# Fitting a minibinder to a fructose-specific phosphotransferase IIA component

How does a small protein grip a surface where charged and oily groups lie side by side? This site, on the fructose-specific phosphotransferase system IIA component from Halobacteroidaceae, mixes arginines and lysines with leucines, a methionine, a histidine and a tyrosine. Covering nonpolar surface is generally favorable, but any polar group covered along with it loses water and needs another partner.

Target sequence: MKLSNLLTFNLIKVGLEGDNKEKVLEEMVDLFEKDGRISSKEEFYHKILEREAAGTTGMGRGVAIPHGKSEVVKELSFAMGISKKGVDFDSRDNRPVQIFFMIADFAGQSSGYLNLLSQISTLIRKEEFRKEILKVENKDEVIDIIKKYEQ

Starting binder, 69 residues: SNKIYSGAEERMILRLMEQLFERVIAKVSKGDGRPLTPEERREIRIFYEEDRPILREQAEFEMEEMKRQ

Predicted starting complex, target first:
Amino acid sequence: MKLSNLLTFNLIKVGLEGDNKEKVLEEMVDLFEKDGRISSKEEFYHKILEREAAGTTGMGRGVAIPHGKSEVVKELSFAMGISKKGVDFDSRDNRPVQIFFMIADFAGQSSGYLNLLSQISTLIRKEEFRKEILKVENKDEVIDIIKKYEQ
Amino acid sequence: SNKIYSGAEERMILRLMEQLFERVIAKVSKGDGRPLTPEERREIRIFYEEDRPILREQAEFEMEEMKRQ
Repeated sequence: MKLSNLLTFNLIKVGLEGDNKEKVLEEMVDLFEKDGRISSKEEFYHKILEREAAGTTGMGRGVAIPHGKSEVVKELSFAMGISKKGVDFDSRDNRPVQIFFMIADFAGQSSGYLNLLSQISTLIRKEEFRKEILKVENKDEVIDIIKKYEQ
Repeated sequence: SNKIYSGAEERMILRLMEQLFERVIAKVSKGDGRPLTPEERREIRIFYEEDRPILREQAEFEMEEMKRQ
């Protein structure tokens, strides 16, 4: 499974507008609704907040991996969002989050979620990947960088 | 899943959850081309402890698949 094959154009937003944790999470959820990945924005947003309440997905180094499992998710997918100014996300290292990977996991059996999470984890550990992502101006550049660094 | 499991099944589920974590560690280590440090491993484990419901659901699925074979 290659990340670049899962990431559609409409699931990328360069220039997130949300200025706090809740707004940026809702903005990311909206990408899934607009791309037809979920049947209820409100229900999926609730699952994202429910997971976030169990512990921040702001892992440090400017990255967060918000995620939720819900019956309204049609198939496993993920979205990317970039906020160059950063958002206070209660990150584990107390830094603003600038790069968001949101995972929409469907209810029931899914062996793909852990594989997707591990691939994202591998990318975000690479400082060069994070630096290149923060310089992008458009969605095509995001896809090209993913292809460069994915296995 | 709200299914009630026997004691033996519960122990299998917990074992499978740990195996799932180790598979993630192995994939990240392979992608990095090196073993993870104890600190890096702990960071990933903290994240996975907060995902226990998801891990458990996958472990339950894997156990049920094993029973069919």

The binder faces the site with two helices. Each candidate is compared with the reference, meaning the best design so far, initially the starting binder. All structures and outcomes here are computed predictions about the interface, and none is measured.

## 1. Asp32→Leu

Q: Binder Asp32, on the first helix, forms a salt bridge with target Arg125. In your view, is Asp32→Leu a gain or a loss for binding?

A: A large predicted gain. Leucine rests against target Thr122, Arg125 and Lys126, probably benefiting from their nonpolar portions. Target Arg125 also switches its salt bridge from binder Glu40 to Glu43, meets binder Ile44 and no longer lies close to binder Arg34, while binder Gln58 loses a hydrogen bond. This candidate becomes the reference.

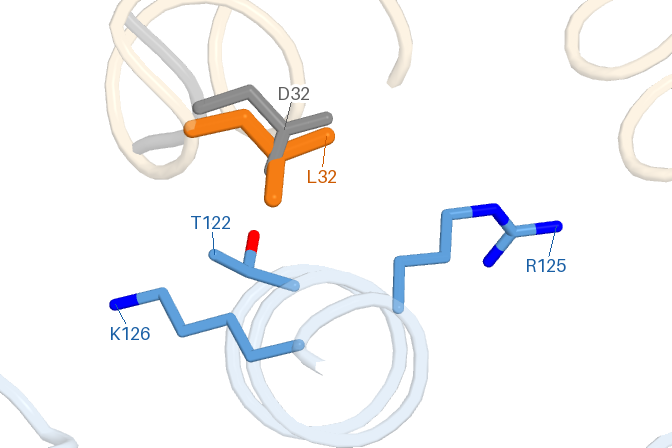
Asp32→Leu beside target Thr122, Arg125 and Lys126, with the old side chain gray, the new one orange and target residues blue. These views use one predicted model apiece and draw its polar contacts as dashes; the discussion ignores those that don't recur across predictions.

## 2. Asp51→Arg

Q: Binder Asp51, on the second helix, pairs with target Arg51 and hydrogen-bonds to target His67 and Tyr113. Is Asp51→Arg predicted to strengthen or weaken binding?

A: It is predicted to weaken it greatly. The binder cannot be placed reliably, so its new contacts are unknown. A long, positive side chain would plausibly repel the target arginine that aspartate attracts.

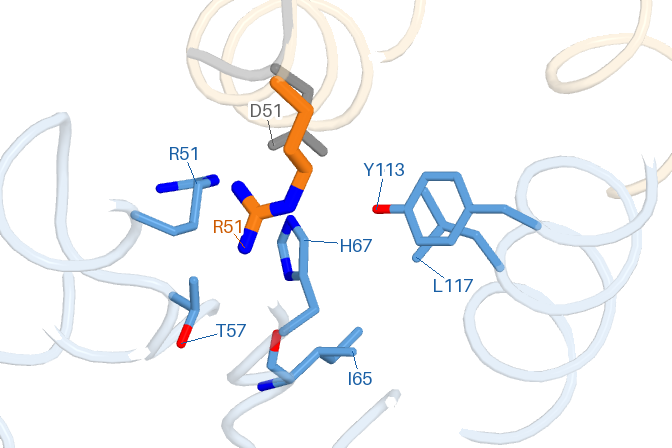
Asp51→Arg laid onto the reference pose, near target Arg51, His67 and Tyr113.

## 3. Leu32→His

Q: Binder Leu32 lies against target Thr122, Arg125 and Lys126. Does Leu32→His hurt or help binding?

A: It hurts predicted binding badly, and no trustworthy arrangement of the complex emerges. A rigid, polar ring may be a poor substitute for leucine against the hydrocarbon stems of these target side chains.

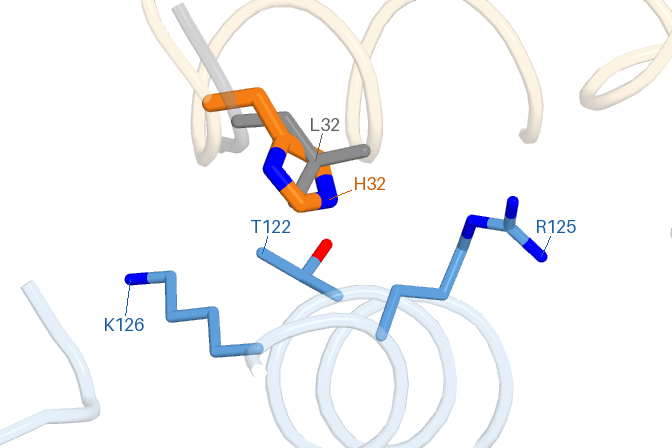
Leu32→His with target Thr122, Arg125 and Lys126.

## 4. Lys27→Ser

Q: Binder Lys27, on the first helix, hydrogen-bonds to target Asn115 and touches target Ser118. With Lys27→Ser, does the binder become less sticky?

A: No, it is predicted to be about equally sticky. Serine only grazes target Ser118 and Thr122, which suggests that the lysine's hydrogen bond adds little. The reference keeps lysine.

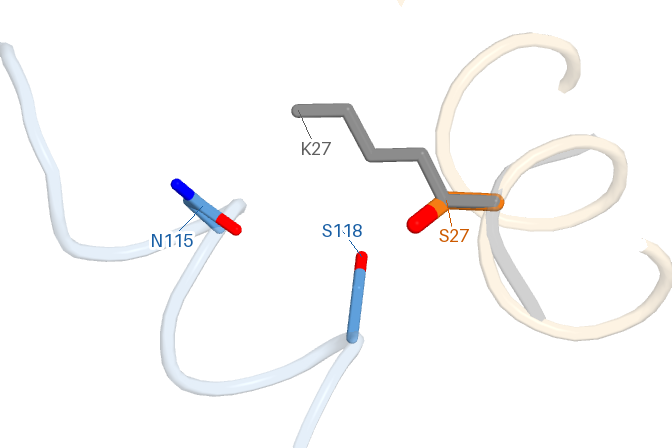
Lys27→Ser with target Asn115 and Ser118.

## 5. Ile13→Leu

Q: Binder Ile13, on the first helix, has no consistent contact with the target. Would you call Ile13→Leu a gain or a loss?

A: Seemingly neither; the prediction is a wash. Leucine finds no lasting partner either, so this conservative substitution probably leaves the interface undisturbed. It is not carried forward.

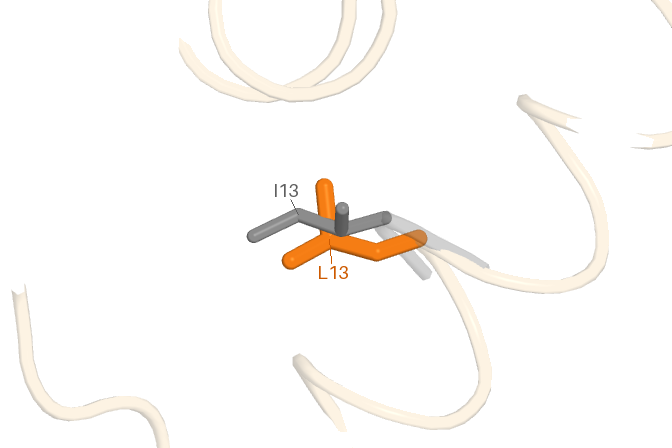
Ile13→Leu, with no target residue near enough to draw.

## 6. Gly31→Arg

Q: Binder Gly31, on the first helix, just brushes target Thr122 and Lys126. Should Gly31→Arg strengthen or weaken binding?

A: It is predicted to weaken it sharply. Arginine hydrogen-bonds to target Ser118 and lies against target Gln119 and Thr122. Binder Val24 and Glu40 also gain contacts, while binder Ile44 leaves target Arg125. These contacts do not explain so large a loss; perhaps the backbone here needs glycine's flexibility.

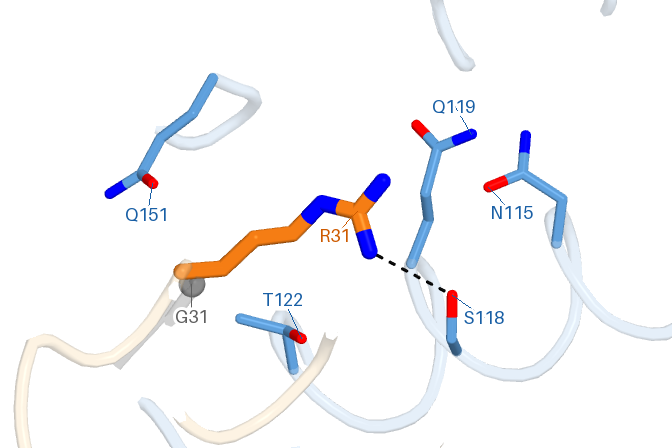
Gly31→Arg with target Ser118, Gln119 and Thr122.

## 7. Leu55→Phe

Q: Binder Leu55, on the second helix, sits against target Leu114. Would you say Leu55→Phe hurts or helps?

A: Neither, as predicted binding hardly moves. Phenylalanine meets the same target leucine, so either nonpolar side chain appears adequate. The reference is unchanged.

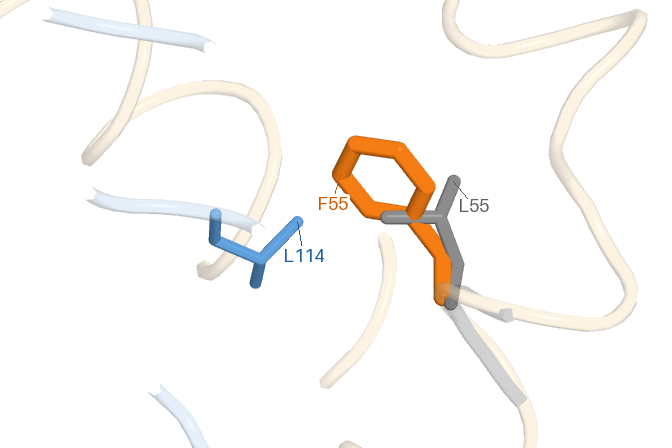
Leu55→Phe beside target Leu114.

## 8. Asp51→Ile

Q: Binder Asp51 makes polar contacts with target Arg51, His67 and Tyr113. Does Asp51→Ile leave the binder less sticky?

A: Yes, far less sticky in the prediction, which yields no dependable bound position. Isoleucine's side chain offers neither charge nor hydrogen bonds, so it would probably leave those target groups without a partner.

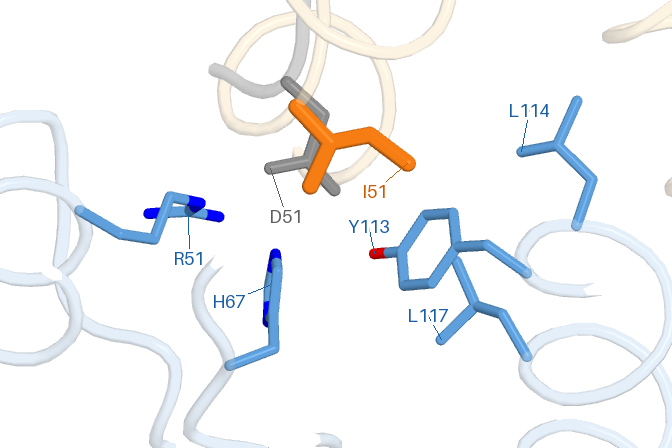
Asp51→Ile laid onto the reference pose, near target Arg51, His67 and Tyr113.

## 9. Glu57→Gln

Q: Binder Glu57, on the second helix, forms a salt bridge with target Lys69. Is Glu57→Gln a gain or a loss?

A: Neither, by the computed result. Glutamine gives up the bridge and only skims target Lys69, Ala107 and Gly108. That charge pair may be worth little, as is common when water competes for both partners. Glutamate stays in the reference.

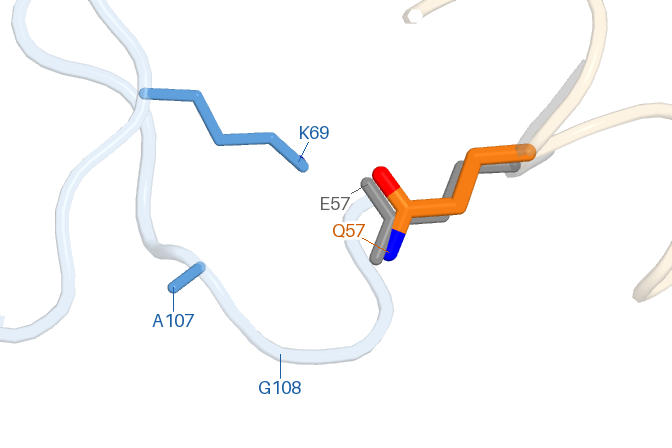
Glu57→Gln with target Lys69, Ala107 and Gly108.

## 10. Glu50→Trp

Q: Binder Glu50, on the second helix, bridges target Arg51 and Arg92 and touches target Gly55. Is Glu50→Trp expected to strengthen or weaken binding?

A: It is expected to weaken it. Tryptophan lies on the target loop at Gly55 and Thr56, but that contact apparently cannot repay the lost salt bridges.

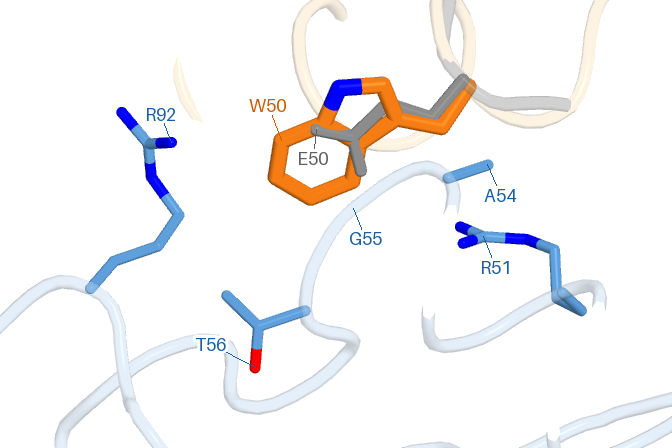
Glu50→Trp with target Arg51, Gly55, Thr56 and Arg92.

## 11. Glu43→Trp

Q: Binder Glu43, on the second helix, pairs with target Arg61 and Arg125. Does Glu43→Trp hurt or help?

A: It hurts modelled binding severely. The ring contacts target Met59 and Arg92, while target Arg125 returns to a salt bridge with binder Glu40 and parts from binder Ile44. Removing the negative charge shared by target Arg61 and Arg125 is the likely cost.

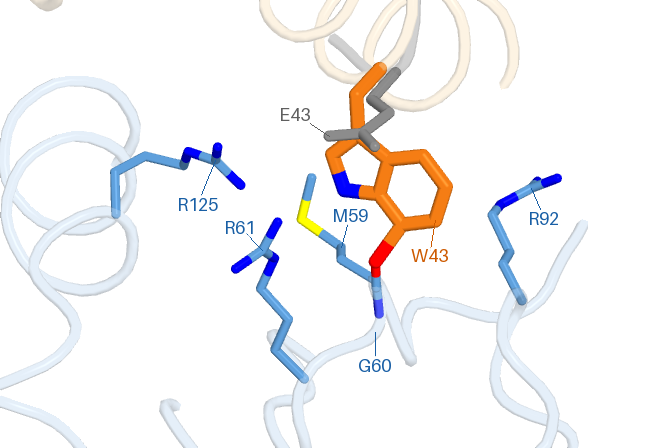
Glu43→Trp with target Met59, Arg61, Arg92 and Arg125.

## 12. Lys27→Phe

Q: Binder Lys27 reaches target Asn115 and Ser118. Can you tell whether Lys27→Phe makes the binder less sticky?

A: Yes, it is predicted to be less sticky. Phenylalanine meets target Ser118, Gln119 and Gln151, and binder Val28 loses contact with that serine. Since Lys27→Ser is tolerated, the bulky ring is a likelier cause than the missing hydrogen bond.

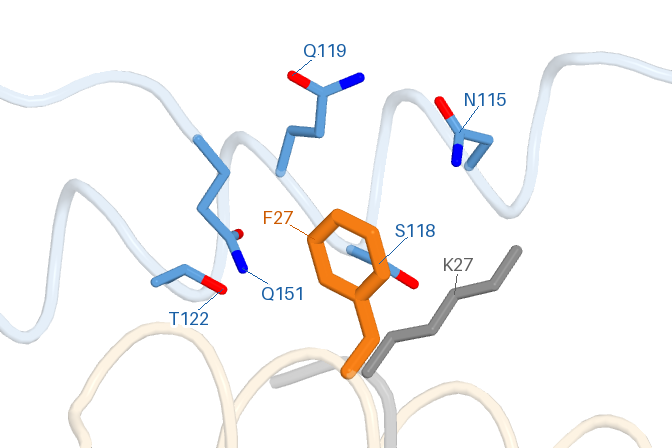
Lys27→Phe with target Asn115, Ser118, Gln119 and Gln151.

## 13. Leu32→Pro

Q: Binder Leu32 spans target Thr122, Arg125 and Lys126. Do you judge Leu32→Pro a gain or a loss?

A: A predicted loss. Proline retains only target Arg125, which leaves binder Glu43 and Ile44 for binder Leu36 and the Val28 backbone, and comes near the like charge of binder Arg34. Proline's shorter reach and constrained backbone may both contribute.

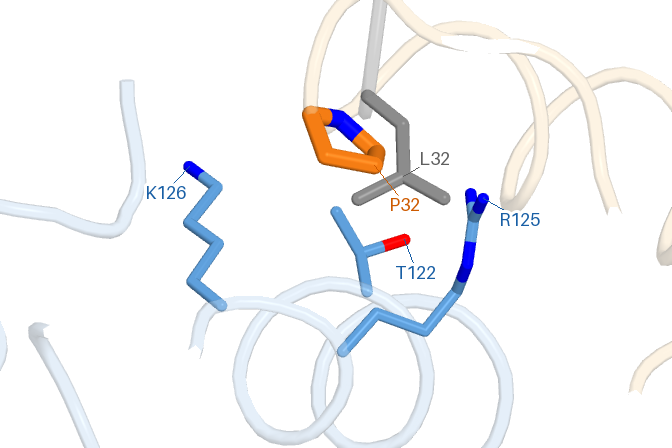
Leu32→Pro with target Thr122, Arg125 and Lys126.

## 14. Glu43→Phe

Q: Binder Glu43 forms salt bridges with target Arg61 and Arg125. Is Glu43→Phe predicted to strengthen or weaken binding?

A: It is predicted to weaken it greatly. Phenylalanine scarcely reaches target Met59, and target Arg125 again pairs with binder Glu40 and loses binder Ile44. The similar results of two different rings point to the value of the negative charge.

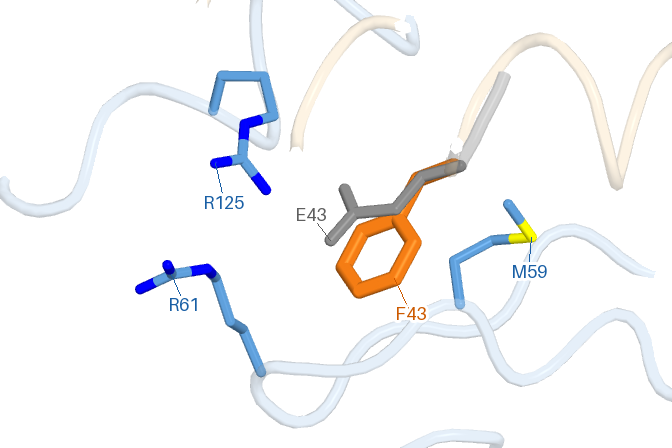
Glu43→Phe with target Met59, Arg61 and Arg125.

## 15. Lys27→His

Q: Binder Lys27 donates a hydrogen bond to target Asn115 and rests on target Ser118. Does Lys27→His hurt or help?

A: Neither; predicted binding stays about level, and lysine is retained. Histidine lies against target Ser118 and Gln119 without costing binder Val28 its contact. Its smaller, more polar ring seems easier to accommodate than phenylalanine's.

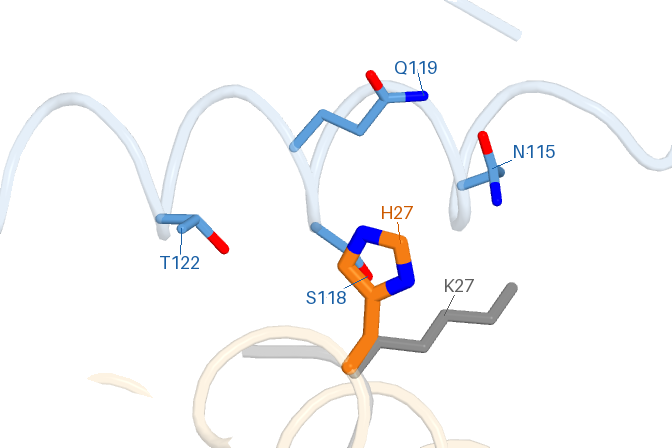
Lys27→His with target Asn115, Ser118 and Gln119.

## 16. Val28→Leu

Q: Binder Val28, on the first helix, nestles against target Ser118 and Ser121. With Val28→Leu, does the binder become less sticky?

A: Yes, less sticky as modelled. Leucine contacts target Ser121 and Thr122. Binder Glu40 gains a bridge to target Arg125, but binder Ile44 leaves that arginine and binder Glu43 loses its bridge to target Arg61. The longer side chain may nudge neighboring contacts out of place.

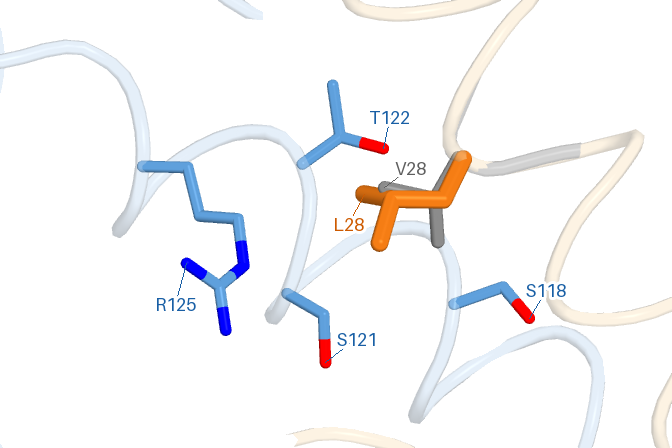
Val28→Leu with target Ser118, Ser121, Thr122 and Arg125.

## 17. Tyr48→Leu

Q: Binder Tyr48, on the second helix, leans on target Leu114. In your view, is Tyr48→Leu a gain or a loss?

A: A large predicted gain. Leucine makes only light contact with target Leu114 and Leu117. Binder Asp51 now presses against target Tyr113, while binder Leu55 leaves target Leu114. The contacts alone hardly explain the size of the gain, though a smaller side chain may let the helix settle better. This candidate, which also carries Leu32, becomes the reference.

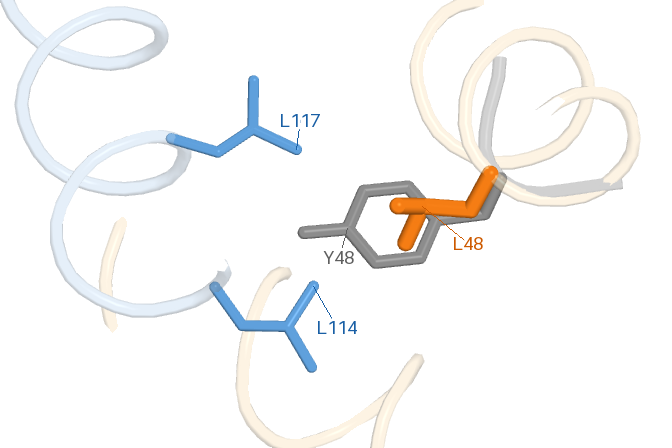
Tyr48→Leu with target Leu114 and Leu117.

## 18. Asp51→Tyr

Q: Binder Asp51 bridges to target Arg51 and sits, hydrogen-bonded, against target His67 and Tyr113. Should Asp51→Tyr strengthen or weaken binding?

A: It is predicted to weaken it severely. Tyrosine touches target Arg51, Thr57 and His67 and hydrogen-bonds to the backbone of target Ile65. Binder Leu55 regains its contact, but binder Val28, Gly31 and Glu40 each lose ground. As with arginine and isoleucine, the likely trouble is that nothing replaces the compact carboxylate's polar network.

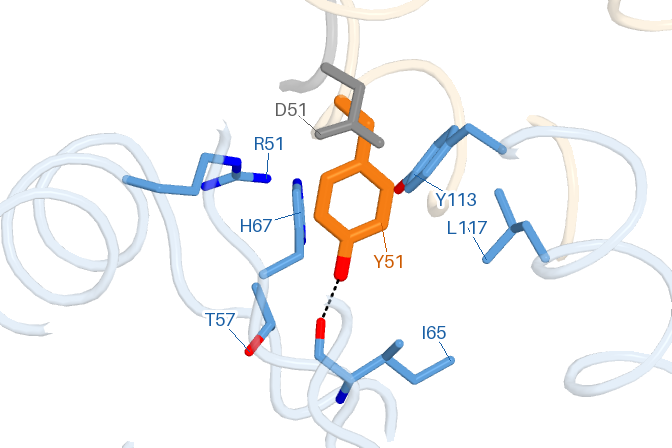
Asp51→Tyr with target Arg51, Thr57, Ile65, His67 and Tyr113.

## 19. Val28→Gly

Q: Binder Val28 contacts target Ser118 and Ser121. Would you say Val28→Gly hurts or helps?

A: It hurts predicted binding a great deal. Glycine merely brushes target Thr122. The backbone of binder Gly31 loses a hydrogen bond to target Gln151, and binder Phe47 loses target Ile65. Glycine probably leaves a gap and may loosen the helix; with leucine also worse, valine's size looks well matched.

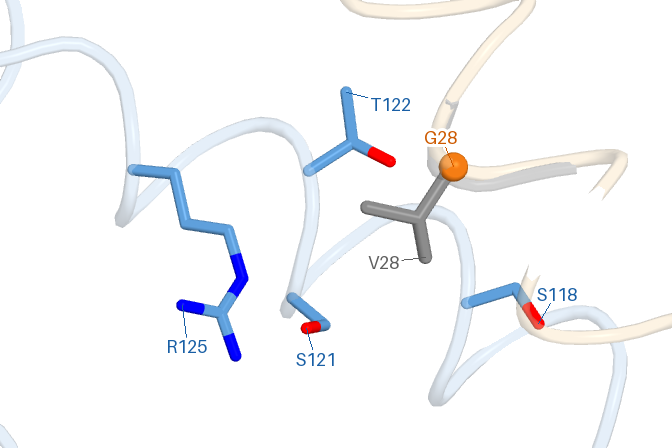
Val28→Gly with target Ser118, Ser121, Thr122 and Arg125.

## What the target wants from a binder

The best design is candidate 17, Asp32→Leu/Tyr48→Leu. It is predicted to bind far better than the starting binder, and its interface is modelled with confidence.

Final sequence: SNKIYSGAEERMILRLMEQLFERVIAKVSKGLGRPLTPEERREIRIFLEEDRPILREQAEFEMEEMKRQ

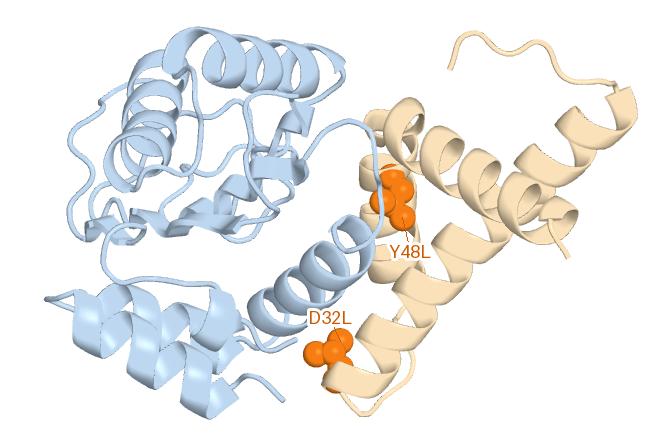
The whole final complex, with the target pale blue, the binder pale orange and the Asp32→Leu/Tyr48→Leu side chains as orange spheres.

On the binder's second helix, the predictions favor acidic side chains with several partners: Glu43 for target Arg61 and Arg125, Glu50 for target Arg51 and Arg92, and Asp51 for target Arg51, His67 and Tyr113. They prefer leucine to tyrosine at binder position 48. Binder Phe47 covers target Thr57, Met59, Ile65, His67 and Leu117, although no candidate tests its importance.

On the binder's first helix, they favor nonpolar side chains of suitable size: Val28 against target Ser118 and Ser121, and Leu32 across target Thr122, Arg125 and Lys126, with glycine kept at binder position 31. A positive target residue therefore does not always call for an acidic neighbor. Binder positions 13, 55 and 57 tolerate the substitutions tried, and position 27 accepts lysine, serine or histidine.

Within the binder, the predictions argue against trading the acids at 43, 50 and 51 for aromatic rings, or placing arginine or isoleucine at 51. They also disfavor phenylalanine at 27, glycine or leucine at 28, arginine at 31, and aspartate, histidine or proline at 32.